Minibinder design against a plasmid stabilization protein

The target is a plasmid stabilization protein from the DPANN group.

Target sequence: MYNIHWEEKALHELEKLDSKVSSRIFKKVESLKEGLHLSDIKRLKNSDYFRLRVGDYRIIFSFEDNTITVWKVGHRNHIYDRI

Starting binder: MSEVERLELHIIDLKSRHETQKRKFAGAKAKGPVMEPYFKFMVESLAAQIVRAKQKLAEAKAQ

Modelled complex:
């Protein structure tokens, strides 16, 4: 089972979303503790980052040393503009 | 803006957000448990962020 660490900026991005959306994202991220085989995960091209899809939202994370680190949460239309 | 001033403003912001999430958590418990785990997580996360920010503030003041 993996550990989940949320960066403070990612937590704040989650906090700003509508609570029903934030709750759904939180639950989906928590499910990553059981493994990274979810069909909604893709590795980002030329990087060590992955994205998790939840509806119109994307969660950018990395995995190292049994720890999943959540770096960003945002709408699919804007999540990549701030990289 | 100084590091001390930045941290003081950050703590004020975190405390305000923490109070908001506590009210949402209390409301979720009263209306059923569907969103309770998320709000509980947010309350705990903001409390931890406040603790860390206070520690950094103390360190900055000691320099």

All structures and binding outcomes described here are computed predictions, and none has been measured.

1. p.Phe39Tyr + p.Phe41Tyr + p.Met42Leu alters the binder's helix 2, where Phe39 rests on target Ser19, Phe41 on target Trp6, Leu11 and Phe26, and Met42 on target Glu15. As the model sees it, this is a large loss for binding. Tyr41 keeps its partners and Leu42 adds Leu11, but Tyr39 only grazes Ser19, and binder Arg17 stops packing against Glu15. The added hydroxyls may suit these sites poorly.

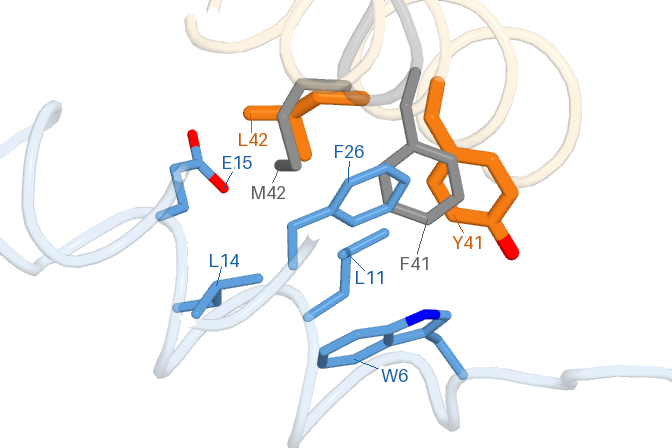
Mutations p.Phe41Tyr and p.Met42Leu near target Trp6, Leu11, Glu15 and Phe26, with old side chains gray, new ones orange and target residues blue. Only one of the repeated predictions is pictured each time, with dashes for its possible hydrogen bonds; the text follows the consensus of the predictions, so the two can differ.

2. p.Val34Leu + p.Phe39His + p.Leu46Arg replaces Phe39 along with the binder's loop residue Val34 and helix 2 residue Leu46, which brush target Ser23 and Glu15 respectively. Set against the baseline, still the starting design, this mutant is a much weaker predicted binder. Leu34 packs against target Ser23 and Arg24, and Arg46 forms a salt bridge with Glu15. However, His39 hardly reaches target Ser19, and binder Arg17 loses its packing on Glu15, perhaps through competition with Arg46.

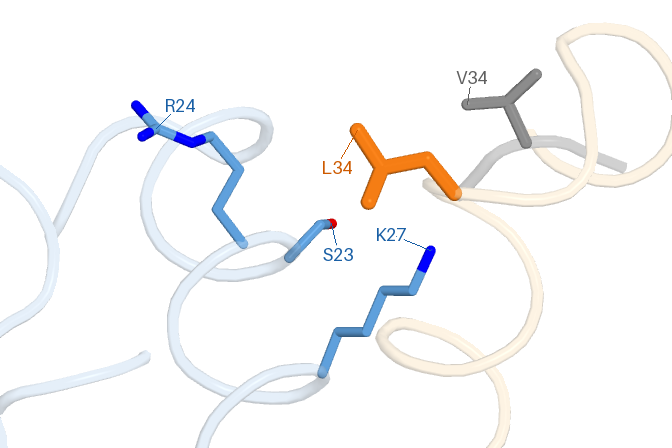
Mutation p.Val34Leu with target Ser23, Arg24 and Lys27.

3. p.Pro37Val + p.Phe41Asn + p.Leu46Glu changes helix 2, where Pro37 skims target Phe26, Phe41 covers the hydrophobic patch of target Trp6, Leu11 and Phe26, and Leu46 lies by target Glu15. In the prediction, the combination hurts binding badly. No reliable bound structure emerges. Asparagine is probably too small and polar for the patch, and Glu46 could repel Glu15.

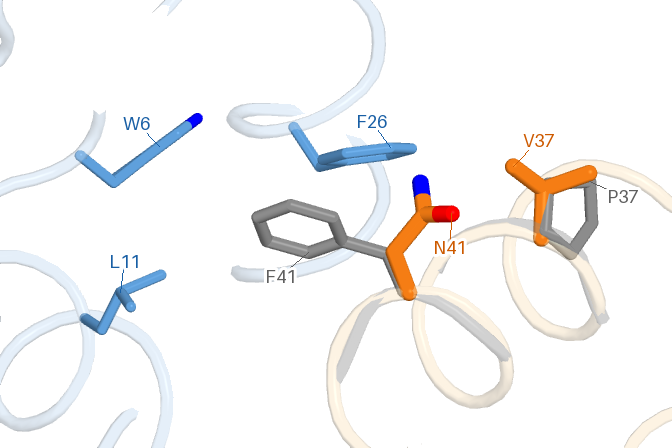
Mutations p.Phe41Asn and p.Pro37Val overlaid on the baseline's pose, with target Trp6, Leu11 and Phe26.

4. p.Lys24Arg + p.Phe41Lys + p.Ser45Gln pairs another replacement of Phe41 with changes to Lys24 in helix 1 and Ser45 in helix 2, which lightly touch target Ser19 and Leu11 respectively. The short version: likely much worse binding. The model cannot place the binder with confidence. Putting a charge on the hydrophobic patch is a plausible cause.

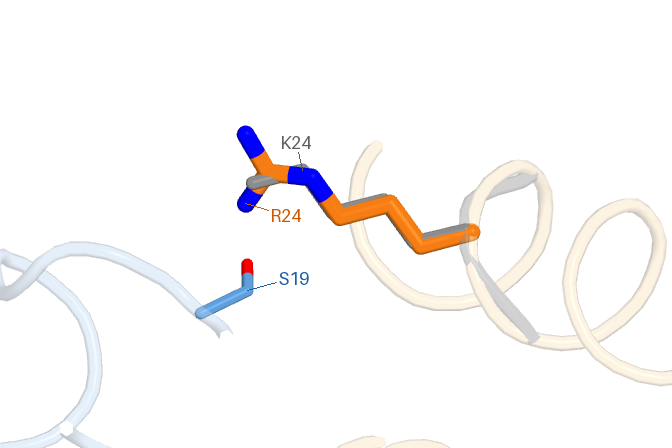
Mutation p.Lys24Arg overlaid on the baseline's pose, with target Ser19.

5. p.Arg17Ser + p.Lys24Arg + p.Phe41Tyr revisits binder positions 24 and 41 and replaces Arg17 in helix 1, which lies against target His12 and forms a salt bridge with target Glu15. As a result, predicted affinity falls sharply. The binding mode is uncertain. Serine has neither arginine's reach nor its charge, which may compound any cost of Tyr41.

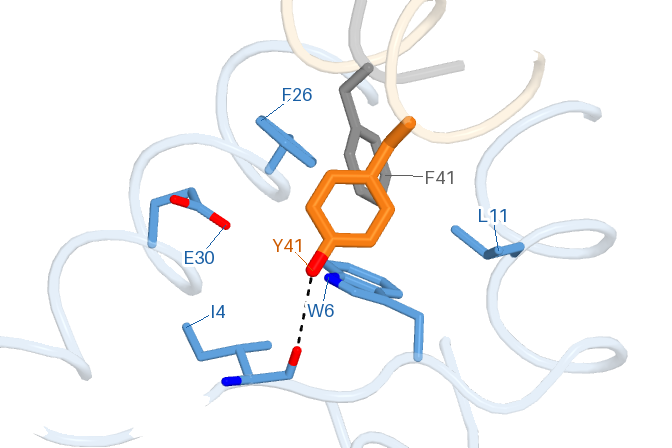
Mutation p.Phe41Tyr with target Ile4, Trp6, Leu11, Phe26 and Glu30.

6. p.Gln21Asn + p.Pro37Lys + p.Tyr38His changes Gln21 in helix 1, marginally in contact with target Glu15, together with Pro37 and Tyr38. The tyrosine, in helix 2, nestles among target Leu14, Ser22, Ser23 and Phe26. By the model's account, this is a major loss for binding. Asn21 hydrogen-bonds to Glu15, Lys37 leans on Phe26, and binder Val34 reaches target Lys27. His38 hydrogen-bonds to Ser22 but loses Leu14, suggesting that these gains cannot replace the larger ring's packing.

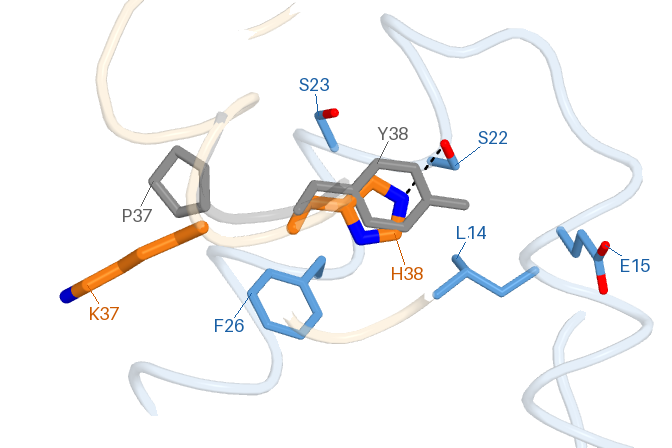
Mutations p.Tyr38His and p.Pro37Lys with target Leu14, Ser22, Ser23 and Phe26.

7. p.His18Leu + p.Lys31Ser + p.Val34Asp replaces two helix 1 residues with no lasting target contact, plus the loop valine that brushes target Ser23. This mutant is a stronger predicted binder than the baseline. Leu18 and Ser31 stay out of the interface, while Asp34 makes a backbone hydrogen bond to target Lys27. That bond may anchor the loop, though the gain cannot be assigned to one mutation. This mutant becomes the baseline.

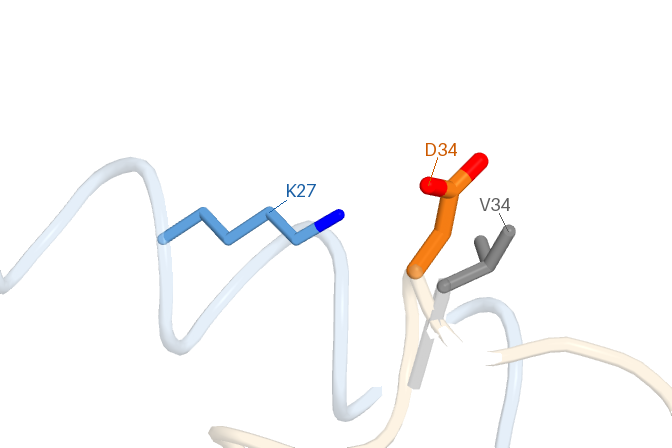
Mutation p.Val34Asp with target Lys27.

8. p.Phe41Gln + p.Gln49Arg + p.Arg52His changes Phe41 on the hydrophobic patch and two helix 2 residues facing target Glu8: Gln49 packs against it and Arg52 forms a salt bridge with it. When modelled, the combination greatly hurts binding. No dependable pose is found. Gln41 gives up the aromatic surface and His52 is short and mostly uncharged, so two anchors probably weaken together.

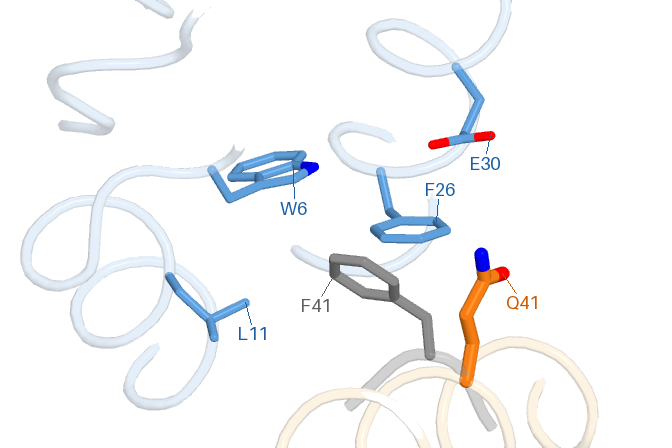
Mutation p.Phe41Gln with target Trp6, Leu11, Phe26 and Glu30.

9. p.Gln21Asn + p.Pro33Ala + p.Met35Glu alters Gln21 beside target Glu15, the loop's Pro33, which has no steady contact, and Met35, which opens helix 2 against target Ser19, Lys20 and Ser23. In short: likely better binding. Asn21 hydrogen-bonds to Glu15, Ala33 stays clear, and binder His10 gains a hydrogen bond to target Glu8. Glu35 keeps the packing on Lys20 and Ser23, and its charge may complement the lysine. All three mutations join the baseline.

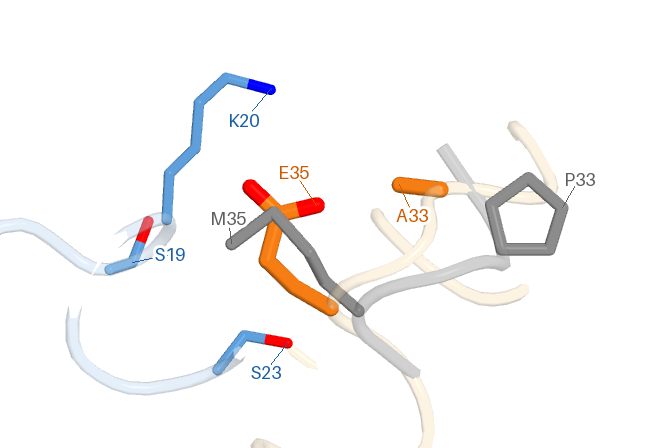
Mutations p.Met35Glu and p.Pro33Ala with target Ser19, Lys20 and Ser23.

10. p.Phe39Val + p.Leu46Gln + p.Gln49Tyr replaces helix 2 residues that touch target Ser19, Glu15 and Glu8 respectively. With these changes, computed affinity drops steeply. Gln46 hydrogen-bonds to Glu15, and Tyr49 packs on Glu8 and target Leu11 while bonding to the backbone of target Trp6. But Val39 loses Ser19, and packing is lost between binder Arg17 and Glu15 and between binder Glu35 and target Lys20. Phe39 may help support the surrounding interface.

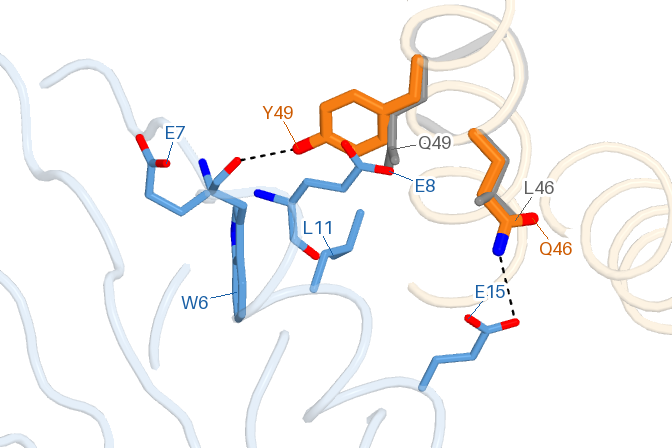
Mutations p.Gln49Tyr and p.Leu46Gln with target Trp6, Glu8, Leu11 and Glu15.

11. p.Arg17Asn + p.Tyr38Asn + p.Gln49Phe replaces the binder's salt bridge partner for target Glu15, its ring between target Leu14 and Phe26, and its glutamine on target Glu8. The model sees a severe loss for binding. It settles on no trustworthy pose, probably because the short, neutral asparagines supply neither the charge nor the packing of their predecessors.

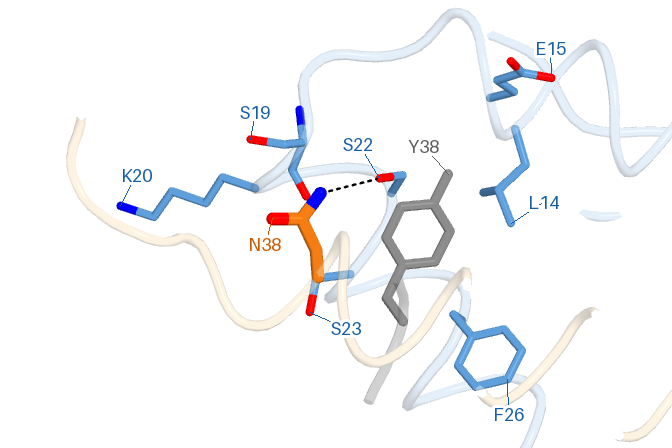
Mutation p.Tyr38Asn with target Leu14, Ser22, Ser23 and Phe26.

12. p.Tyr38Lys + p.Phe41Tyr + p.Met42Arg changes both binder rings that meet target Phe26, plus Met42, which in this baseline rests on target Leu11 and Glu15. Compared with the baseline, the mutant is a far weaker predicted binder. It adopts a different pose, in which none of the new residues holds a steady target contact. Two positive charges likely make this face unsuitable for the hydrophobic patch.

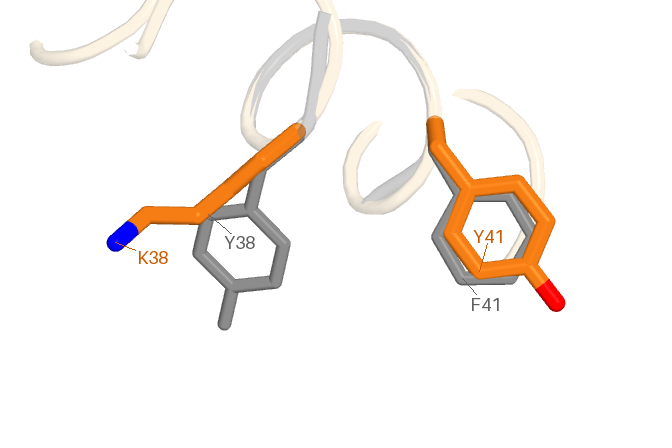
Mutations p.Tyr38Lys and p.Phe41Tyr, with the baseline binder overlaid on the mutant's pose and no target residue near enough to draw.

13. p.Tyr38Phe + p.Ser45Ile + p.Gln49Glu alters the binder's ring beside target Ser22, its serine skimming target Leu11, and its glutamine on target Glu8. On evaluation, the combination hurts predicted binding. Phe38 keeps the tyrosine's partners, Ile45 packs on Leu11, and binder Glu35 gains packing and a hydrogen bond at target Ser19. Glu49, however, sits close to the like-charged Glu8. Repulsion is the likeliest explanation, although the missing hydroxyl could also matter.

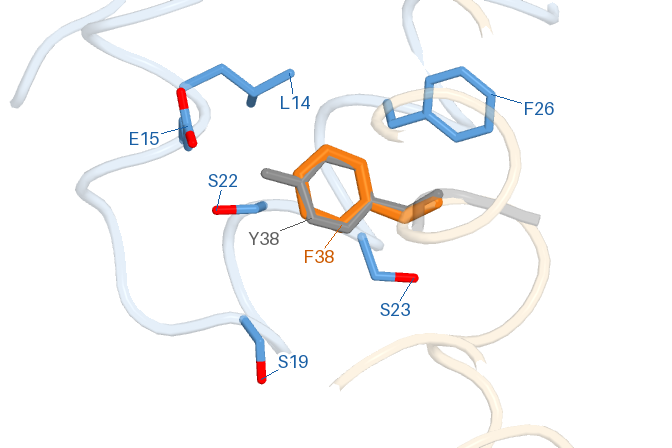
Mutation p.Tyr38Phe with target Leu14, Ser22, Ser23 and Phe26.

14. p.Leu18His + p.Asp34Ser + p.Lys56Arg changes Leu18 in helix 1 and Lys56 in helix 2, neither steadily touching the target, and Asp34, with its backbone hydrogen bond to target Lys27. The short version: likely no change. Ser34 keeps that bond, His18 stays clear and Arg56 grazes target Glu8. Binder Glu35 gains a hydrogen bond to target Ser19 as binder His10 loses its own to Glu8. Neither Leu18 nor the charge at position 34 seems essential, and the baseline stays as it is.

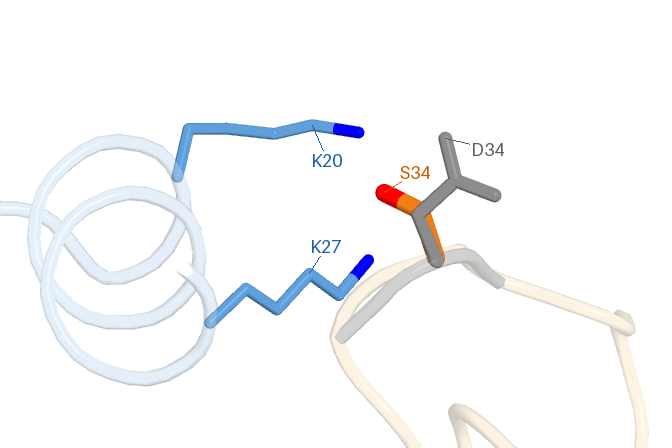
Mutation p.Asp34Ser with target Lys20 and Lys27.

15. p.Phe41Tyr + p.Met42Phe + p.Arg52Ile changes two binder residues on target Leu11 and the arginine paired with target Glu8. Predicted affinity decreases greatly as a result. Tyr41 stays on the patch and Phe42 extends to target Leu14, but Ile52 leaves Glu8, and binder Asp34 loses its bond to target Lys27. Extra hydrophobic contact apparently fails to offset the lost polar interactions, and Tyr41 may carry its own cost.

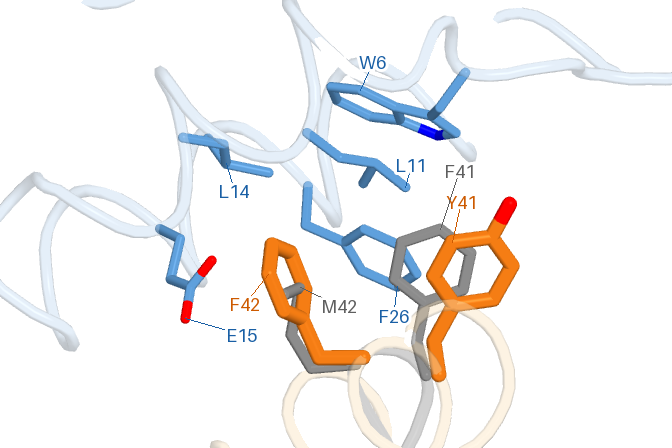
Mutations p.Phe41Tyr and p.Met42Phe with target Trp6, Leu11, Leu14, Glu15 and Phe26.

16. p.Asn21Lys + p.Tyr38Trp + p.Phe41Leu replaces the binder's asparagine bonded to target Glu15 and both its rings on target Phe26. As modelled, this is a heavy loss for binding. The binder's placement is unreliable. Trp38 and Leu41 are both hydrophobic, which hints that shape matters too: tryptophan may be too bulky, and leucine lacks a flat ring.

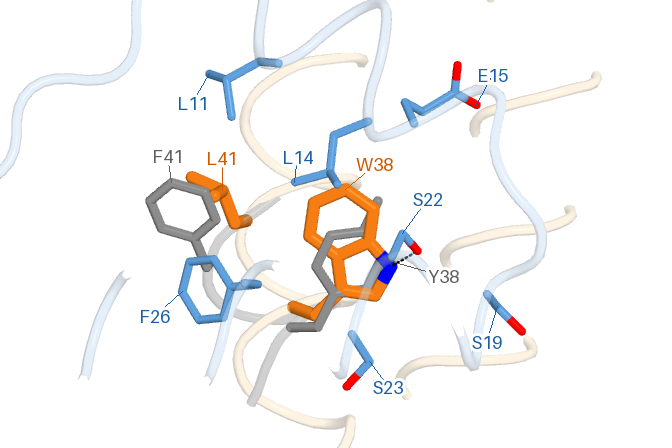
Mutations p.Tyr38Trp and p.Phe41Leu with target Leu11, Leu14, Ser22 and Phe26.

17. p.Arg17Ile + p.Glu35Ala + p.Pro37Arg replaces binder residues touching target His12 and Glu15, Lys20 and Ser23, and, faintly, Phe26. This mutant is predicted to bind much more weakly than the baseline. The pose shifts: Ile17 meets Lys20, Ala35 loses contact, and Arg37 skims target Trp6, Glu8 and Leu11. Binder His10, Asp34 and Met42 also lose contacts. The Arg17 salt bridge may help keep the binder in register.

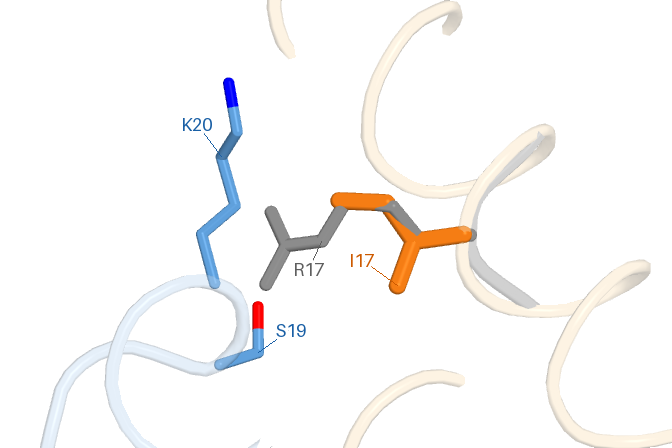
Mutation p.Arg17Ile, with the baseline binder overlaid on the mutant's pose, beside target Ser19 and Lys20.

18. p.Asn21Asp + p.Tyr38Gly + p.Phe41Ile again changes the binder's Asn21, bonded to target Glu15, and its two rings on target Phe26. The combination strongly hurts computed binding. No credible complex is obtained. Asp21 would face a like charge, glycine would leave a gap and could loosen helix 2, and isoleucine probably covers the patch poorly.

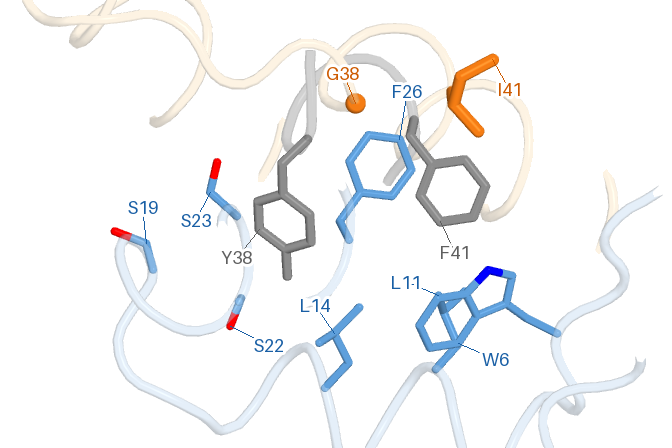
Mutations p.Phe41Ile and p.Tyr38Gly overlaid on the baseline's pose, with target Trp6, Leu11, Leu14 and Phe26.

19. p.Arg17Lys + p.Glu35Thr + p.Arg52Lys swaps the binder arginines paired with target Glu15 and Glu8, and the glutamate on target Lys20 and Ser23. In brief: likely far worse binding. Lys17 hydrogen-bonds to target His12 and packs on Glu15, but neither lysine keeps its salt bridge, and Thr35 holds only Ser23. Binder Asp34 gains a salt bridge to target Lys27 and binder Ser45 packs on target Leu11, while binder His10, Asn21 and Met42 lose contacts. Arginine's reach and forked tip may matter beyond its charge.

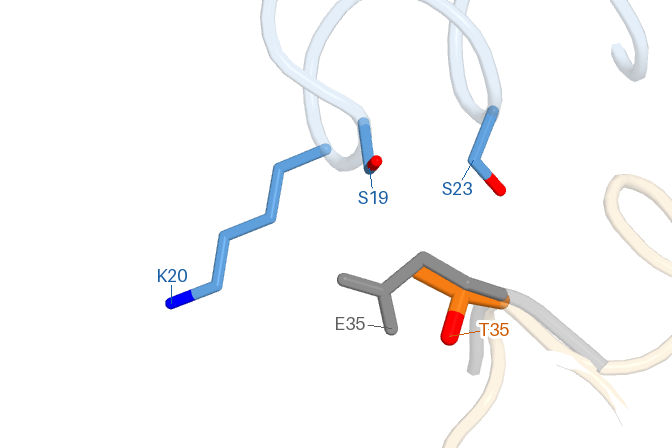
Mutation p.Glu35Thr with target Ser19, Lys20 and Ser23.

The best design is mutant 9, carrying p.His18Leu + p.Gln21Asn + p.Lys31Ser + p.Pro33Ala + p.Val34Asp + p.Met35Glu. It is predicted to bind far better than the starting design, with a confidently modelled interface.

Final binder: MSEVERLELHIIDLKSRLETNKRKFAGAKASGADEEPYFKFMVESLAAQIVRAKQKLAEAKAQ

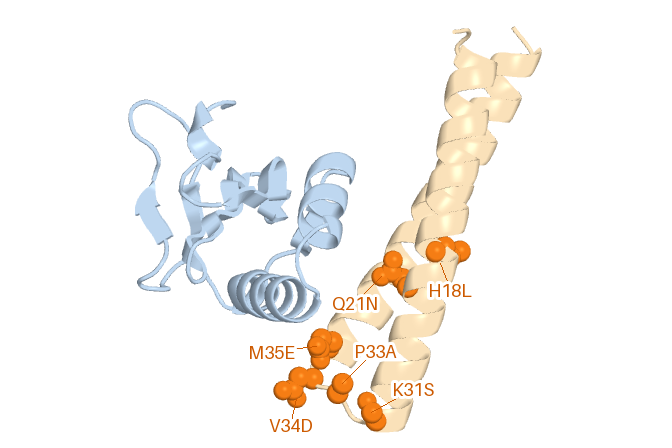
The final complex, with the target pale blue, the binder pale orange and side chains that differ from the start as orange spheres.

No mutation is tested alone, so the preferences at each position are inferences. The predictions favor an aromatic core on the binder: Phe41 on target Trp6, Leu11 and Phe26, and Tyr38 among target Leu14, Ser22, Ser23 and Phe26. Beside it, they favor binder Met42 on target Leu11 and Glu15, and binder Phe39 on target Ser19. Around the core, the target's Glu15 is best served by binder Arg17 and Asn21, and its Glu8 by binder Arg52 and a neutral Gln49, with a seemingly dispensable hydrogen bond from His10.

The predicted gains come from mutations at or beyond the rim. The models favor a small polar residue at binder position 34, aspartate or serine, with a backbone hydrogen bond to target Lys27, and Glu35 beside target Lys20. They disfavor charged, small or reshaped side chains in the aromatic core, even tyrosine at position 41, as well as acids facing target Glu8 or Glu15 and lysine in place of the two arginines. New contacts elsewhere do not appear to compensate for disturbing these anchors.